# Mutations in a minibinder against 3-hydroxyacyl-CoA dehydrogenase

A phenylalanine projects from a helix of the target, a bilaterian 3-hydroxyacyl-CoA dehydrogenase, and meets both a strand and a helix of a 75-residue minibinder. All structures and binding effects described here are computed rather than measured.

Target sequence: MAFVTRQFVRSMSSSSSAEASAKKILVKHVTVIGGGLMGAGIAQLVEVIKTPMTSQKTFESLLDFSRALGKHPVACKDTPGFIVNRLLVPYLMEAVRLCERGEASKEDIDTAMKLGAGYPMGPFELLDYVGLDTTKFILHGWHEMDSKNPLFQPCPSLNKLVAEKNFGKKSGEGFYKYK

Starting binder: DLLPRIVLIPIREVGDRLVIQLRLYARPNPRTVEEAERLAERLIEYMAKRGWRLKEAEMELEPNSVTVIFRFRKV

Backbone model:
């Protein structure tokens, strides 16, 4: 769903004719207006990706930038899902598969992970929070990249709910029903 | 809530050109868009001090992320 995009305006005279023929300089500068009192921002973690297409100096600069923001950088190579998604999406799918095999109910799996591993949400609660359609889209992309990886195989229950337009909390129903 | 996070991806660096993606994993709304914009301003300023001039920045909204793509050129 598209959100209102604010146009950035940069007050610089950089329109020489040589540069105009190559590419227009477009600087998006958003005016933050409001009684924001904000503070530290909403994210503590920065995953900084080291890619073979970029220099070590650029990678190190992005680590330093992250620290200058007051955040905690972690490094990762360019791999599907990086760290958080790469570990979390397969974990969520394994929870779904455990339930699909009839080994435990979704409610008991959620309880077990919250109480047994200290998760703030159980895996079915988290799937409904993130969105089943979003999770399916991510998993499908990884499956196309590596179709033989057992961690990336489609999950029938997830696909069925998405086909029924039960996308999670945002739609009123996913694995659970919501008001 | 759940843990929002930022991903910084230097996608391409060829000669005097550098493309960086900043992705904020959070549901788009006025607050998260403002945060992504603030992060973008900070990155632009930071890179300028290191000899990289911004040529273009674009913002992309997805259901669970706000992404800014930066195209820099070495000064």
């Amino acid at each position: 769903m598209a959100f209102v995009t604010r146009q950035f305006v940069r007050s610089m005279s950089s329109s020489s004719s040589a540069e105009a023929s190559a590419k227009k300089i477009l600087v998006k500068h958003v005016t933050v207006i409001g009684g924001g009192l904000m503070g530290a921002g909403i994210a503590q973690l920065v995953e900084v990706i080291k890619t073979p297409m970029t220099s070590q100096k650029t990678f190190e600069s992005l680590l330093d930038f992250s620290r200058a923001l007051g955040k905690h950088p972690v490094a990762c190579k360019d791999t599907p899902g990086f760290i958080v998604n790469r570990l979390l999406v397969p974990y969520l799918m394994e929870a779904v598969r455990l339930c699909e095999r009839g080994e435990a109910s979704k409610e008991d799996i959620d309880t077990a992970m919250k109480l047994g591993a200290g998760y703030p949400m159980g895996p079915f609660e988290l799937l409904d929070y993130v969105g089943l359609d979003t999770t399916k889209f991510i998993l499908h992309g990884w499956h196309e990249m590596d179709s033989k990886n057992p961690l990336f195989q489609p999950c029938p229950s997830l696909n069925k709910l998405v086909a029924e337009k039960n996308f999670g909390k945002k739609s009123g129903e996913g694995f659970y029903k919501y008001k | 809530d759940l843990l929002p996070r930022i991903v910084l991806i230097p996608i391409r660096e060829v000669g005097d050109r550098l493309v960086i993606q900043l992705r904020l994993y959070a549901r788009p709304n006025p607050r998260t868009v403002e945060e992504a914009e603030r992060l973008a301003e900070r990155l632009i300023e930071y890179m300028a001090k290191r000899g990289w001039r911004l040529k273009e920045a674009e913002m992309e909204l997805e259901p669970n992320s706000v992404t800014v793509i930066f195209r820099f050129r070495k000064v």

That phenylalanine, target Phe65, contacts binder Leu8, Arg42, Leu43 and Tyr46. Beside it, the binder's first strand pairs with the target strand running from Leu45 to Ile49. Each trial mutates the best design so far, the incumbent, and is compared with it.

## Trial 1: A26G+E58R

The model predicts that A26G+E58R leaves binding essentially intact. Binder loop residue Ala26 only grazes target Ile42, and glycine gives up that contact. On the third strand, Arg58 brushes target Thr5, Arg6 and Phe8, where glutamate had no stable partner. The pose shifts and binder Ala57 meets target Phe8, but the starting design remains the incumbent.

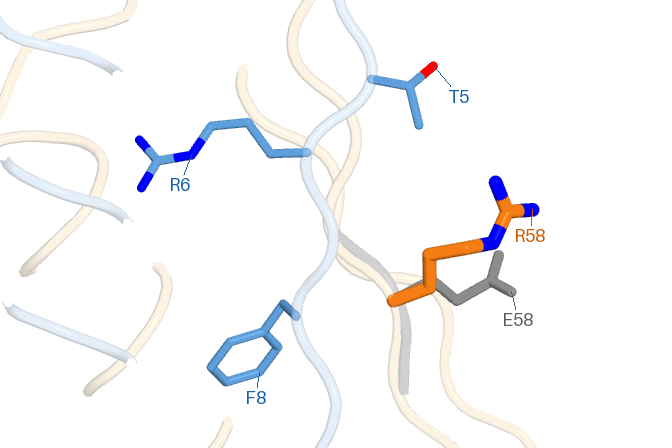
E58R near target Thr5, Arg6 and Phe8, with the old binder overlaid on the new pose (old side chain gray, new orange, target residues blue). The close-ups each come from a single predicted structure, whose polar contacts are dashed; the text follows the consensus of the predictions, so the two can differ.

## Trial 2: E34L

For E34L, the predicted effect on binding is negligible. Glu34, on the binder's first helix, lightly touches target Ile33, while leucine finds no lasting contact in the shifted pose. A hydrophobic side chain presumably offers little without a surface to cover, and the mutation is dropped.

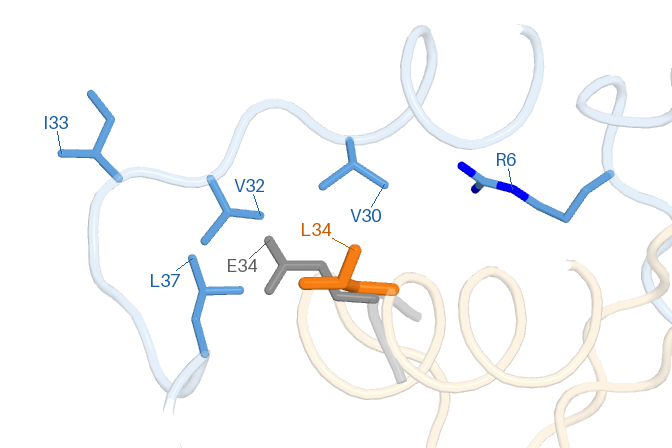
E34L with target Val30, Val32, Ile33 and Leu37.

## Trial 3: P30M+E56Y

With P30M+E56Y, computed binding is about level with the incumbent. Neither position 30, on the binder's first helix, nor position 56, on its third strand, engages the target before or after. In the altered pose, binder Pro4 reaches target Met38 and binder Glu37 forms a salt bridge with target Arg6, without evident benefit. Neither mutation is kept.

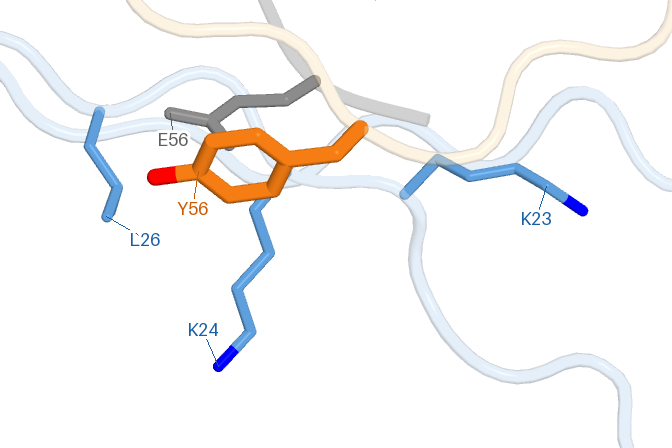
E56Y with target Lys23, Lys24 and Leu26.

## Trial 4: E37L

The E37L binder is expected to hold the target about as tightly as the incumbent. Glu37, on the first helix, rests against target Val30; leucine only skims it as the pose moves. This contact appears to matter little, and glutamate stays.

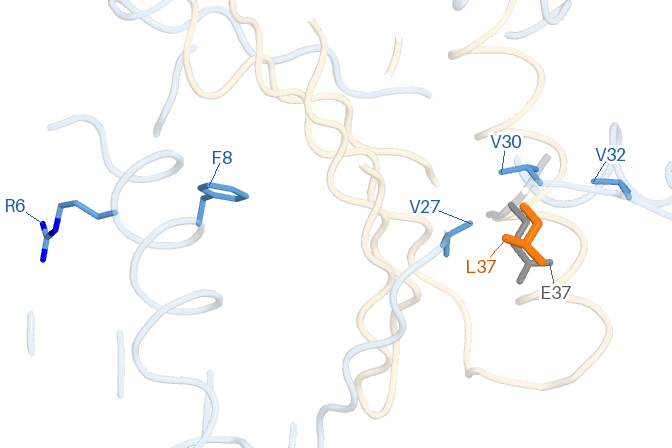
E37L with target Arg6, Phe8 and Val30.

## Trial 5: N29Y

For N29Y, the prediction is no appreciable change in affinity. Although the pose shifts, this binder loop position lacks a stable target partner as either asparagine or tyrosine. The incumbent stands.

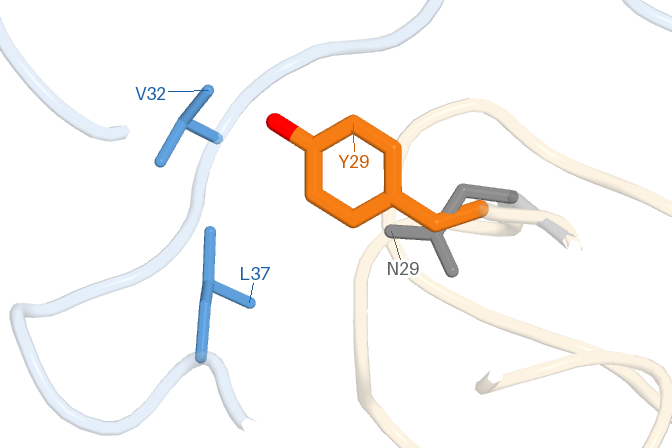
N29Y near target Val32 and Leu37, with the old binder overlaid on the new pose.

## Trial 6: I9Y

The model predicts that I9Y strengthens the interface. Ile9, on the binder's first strand, lies against target Ile49 and Phe82. Tyrosine retains both, extends to Thr51 and Asp78, and hydrogen-bonds to Asp78. It probably suits this spot because its ring covers the hydrophobic surface while its hydroxyl can reach the polar rim. The pose also adjusts, bringing binder Asp1 to target Tyr129 and binder Glu35 to target Ile42. This design becomes the incumbent.

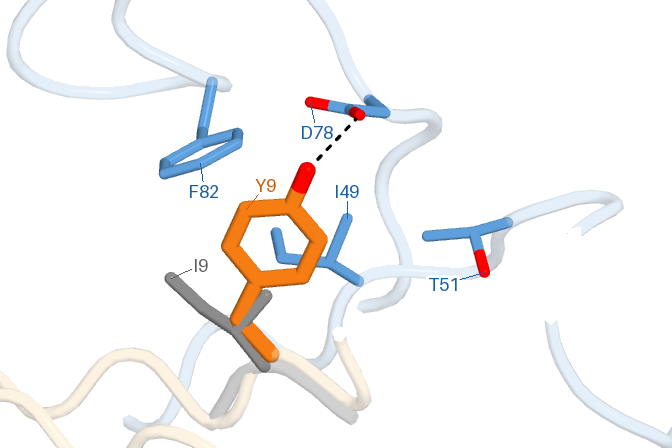
I9Y with target Ile49, Thr51, Asp78 and Phe82.

## Trial 7: E13L

The computed effect of E13L is unfavorable. Glu13, farther along the first strand, pairs its backbone with target Met53, lies against Thr54, and hydrogen-bonds to Ser55 and Thr58. Leucine has no side-chain hydrogen-bond acceptor and keeps only a glancing contact with Met53.

In the shifted pose, binder Pro10 gains a backbone hydrogen bond to target Thr54, but binder Asp1 leaves target Tyr129, and binder Pro4 and Glu35 leave target Ile42. The polar network likely anchors this end of the strand, and Glu13 is retained.

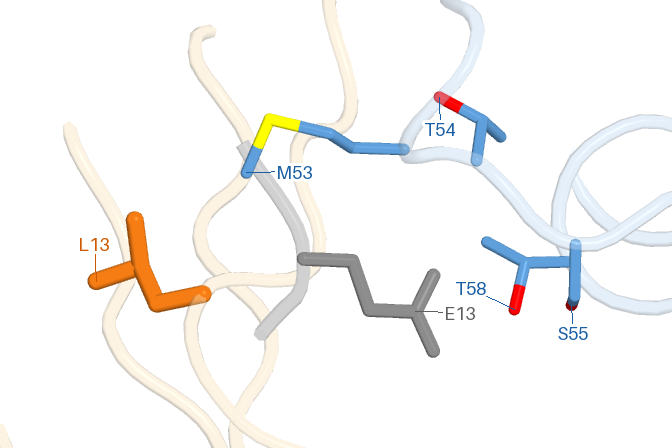
E13L with target Met53, Thr54, Ser55 and Thr58.

## Trial 8: L3F

With L3F, predicted binding improves on the incumbent. Leu3, in the binder's N-terminal loop, has no persistent target contact, whereas phenylalanine settles against target Pro120 and Leu126. The larger ring plausibly reaches a hydrophobic patch that leucine misses.

The gain comes despite a pose change that brings binder Arg38 near the like-charged target Lys71, separates binder Asp1 from target Tyr129, and breaks a hydrogen bond between binder Asn64 and target Thr134. L3F joins I9Y in the incumbent.

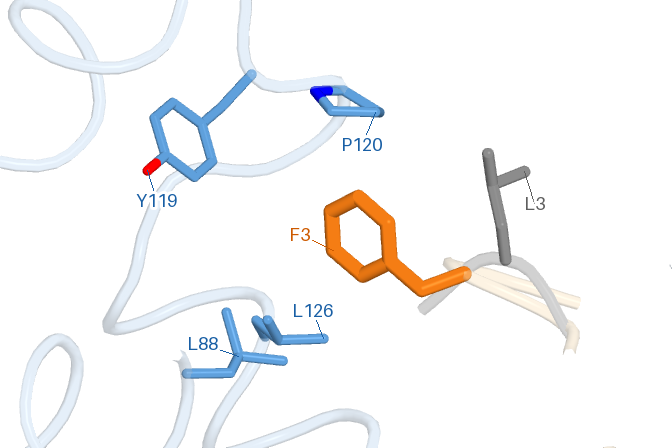
L3F with target Leu88, Tyr119, Pro120 and Leu126.

## Trial 9: E56R

The E56R binder is expected to bind much like the incumbent. Glu56, on the third strand, is in marginal contact with target Lys23, and arginine has no regular partner. Charge seems unimportant at so peripheral a position, and the mutation is not adopted.

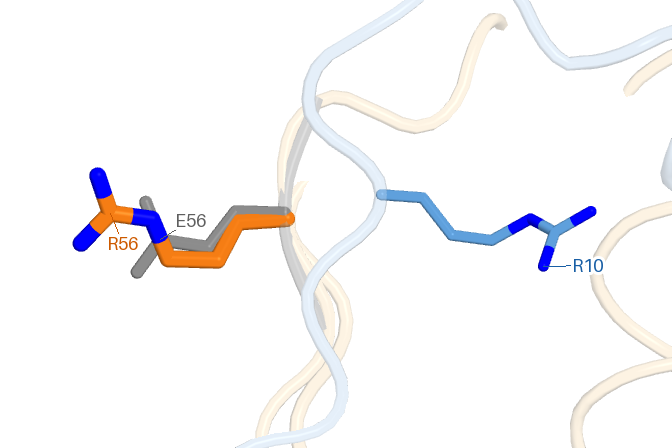
E56R near target Arg10, with the old binder overlaid on the new pose.

## Trial 10: L2P+Y46F

For L2P+Y46F, the prediction is a gain of affinity. In the binder's N-terminal loop, Leu2 contacts target Pro120 and Met121; proline keeps Pro120 and exchanges Met121 for Leu126 and Tyr129. Its ring may also stiffen the loop beside Phe3. On the first helix, Phe46 preserves the packing of Tyr46 against target Ser61, Asp64 and Phe65, but lacks its hydrogen bond to the Ser61 backbone.

Elsewhere, binder Ala57 meets target Phe8, and binder Arg38 is no longer close to target Lys71. Neither mutation is tested alone, so the gain belongs to the pair, and both enter the incumbent.

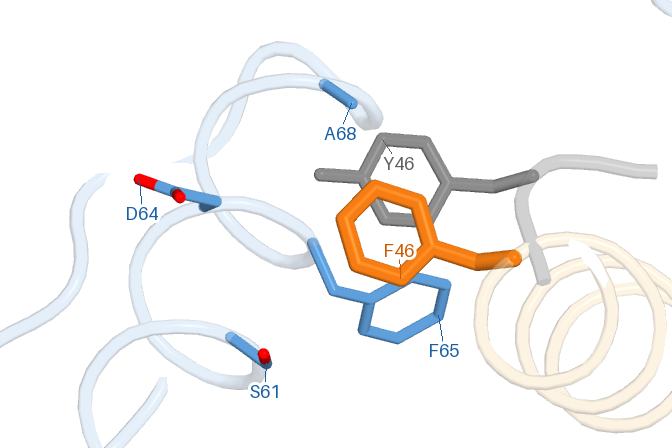
Y46F with target Ser61, Asp64, Phe65 and Ala68.

## Trial 11: E56R

On the updated incumbent, the model predicts that E56R leaves the interface about as strong. Binder Glu56 now grazes target Gln7, and arginine again finds no partner. Binder Glu58 packs against target Val9 and binder Met59 pairs with its backbone, while binder Ala57 loses target Phe8. These exchanges bring no clear advantage, and the incumbent is unchanged.

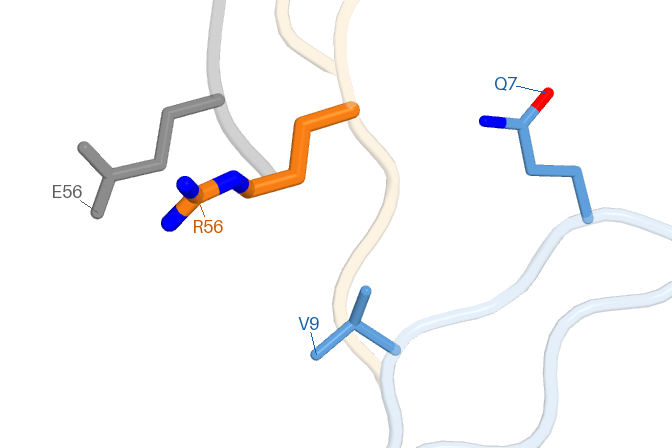
E56R with target Gln7 and Val9.

## Trial 12: R12E+E56R

The computed effect of R12E+E56R is close to neutral. Position 12, on the binder's first strand, only skirts target Met53 and Thr54 with either charge, and Arg56 again gives up the faint contact with target Gln7. Binder Ala40 and Ala57 lose target Phe8, and binder Arg38 returns toward target Lys71, at no evident cost. The pair is set aside.

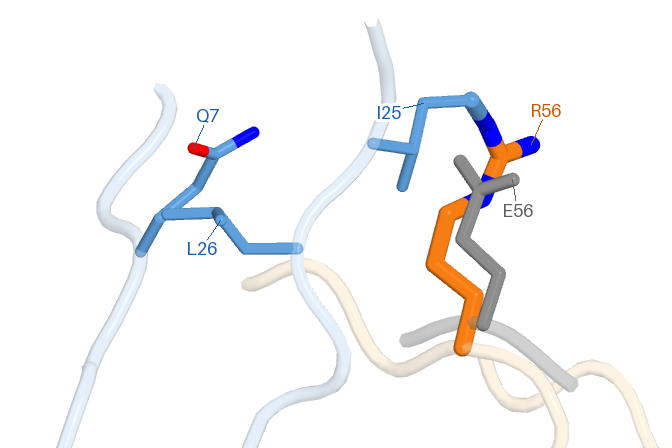
E56R with target Gln7, Ile25 and Leu26.

## Trial 13: L8Y

With L8Y, predicted binding falls far below the incumbent. Leu8, in the middle of the binder's first strand, nests among target Val46, Val48, Leu62 and Phe65. Tyrosine keeps the backbone hydrogen bonds to target Glu47 and Ile49 but trades Val48 for Ser66, and binder Leu39 loses target Leu69. The likely explanation is that this hydrophobic pocket cannot comfortably hold a longer, rigid side chain with a polar tip. Leu8 stays.

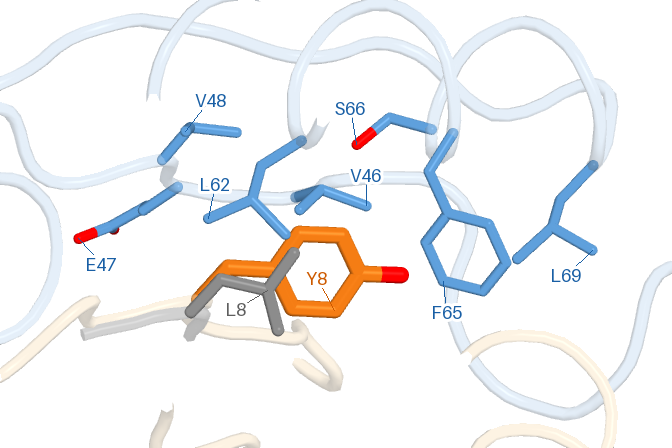
L8Y with target Val46, Val48, Leu62, Phe65 and Ser66.

## Trial 14: Y25N+R42K

The Y25N+R42K binder is expected to hold the target more loosely. On the second strand, asparagine loses the light contact of Tyr25 with target Asn85. On the first helix, lysine lies against target Phe65 and Leu69, as Arg42 does.

These local changes explain little, but the pose shifts, and binder Phe3, Val7 and Arg27 lose target Pro120, Glu47 and Tyr129, respectively. The loss cannot be assigned to either mutation, and both are discarded.

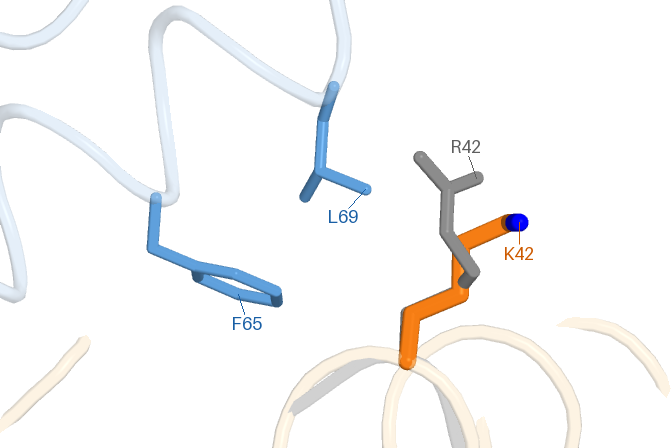
R42K beside target Phe65 and Leu69, with the old binder overlaid on the new pose.

## Trial 15: I11L+T32S

For I11L+T32S, the prediction is little change in affinity. On the binder's first strand, leucine loses the tenuous contacts of Ile11 with target Met53 and Thr54. On the first helix, the smaller Ser32 touches target Ile42 less than threonine does, while binder Arg31 moves against it, perhaps compensating. The incumbent is retained.

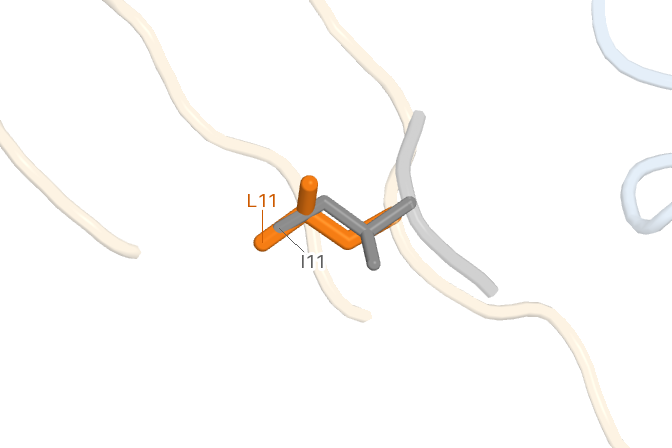
I11L, with no target residue close enough to be drawn.

## The final design

The best design carries L2P+L3F+I9Y+Y46F. It is predicted to bind far better than the starting binder, and its interface is modelled with confidence.

Final binder: DPFPRIVLYPIREVGDRLVIQLRLYARPNPRTVEEAERLAERLIEFMAKRGWRLKEAEMELEPNSVTVIFRFRKV

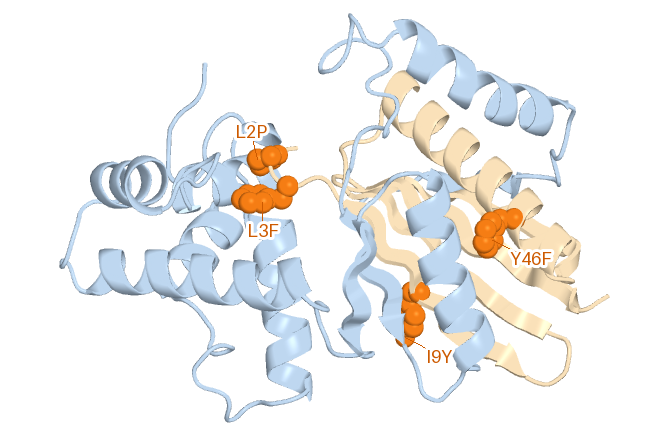
The final complex, with the target pale blue, the binder pale orange and the side chains that differ from the start as orange spheres.

## What the predictions favor

The predictions favor a binder whose first strand pairs with target Leu45, Glu47 and Ile49, with side chains matched to each neighboring surface. Binder position 8 suits a compact aliphatic residue, leucine, in the pocket beside target Phe65. Position 9 suits tyrosine, which covers target Ile49 and Phe82 and hydrogen-bonds to Asp78. Position 13 suits a hydrogen-bond acceptor, glutamate, facing target Ser55 and Thr58.

At the binder's N terminus, Phe3 is favored on the hydrophobic patch of target Leu88, Pro120 and Leu126. Pro2 beside it and Phe46 against target Phe65 are supported only as a pair.

The changes to avoid are a bulky polar ring at position 8, a hydrophobic replacement for Glu13, and Y25N combined with R42K. Altering charge or bulk at peripheral binder positions such as 29, 34 and 56 makes little difference to predicted binding.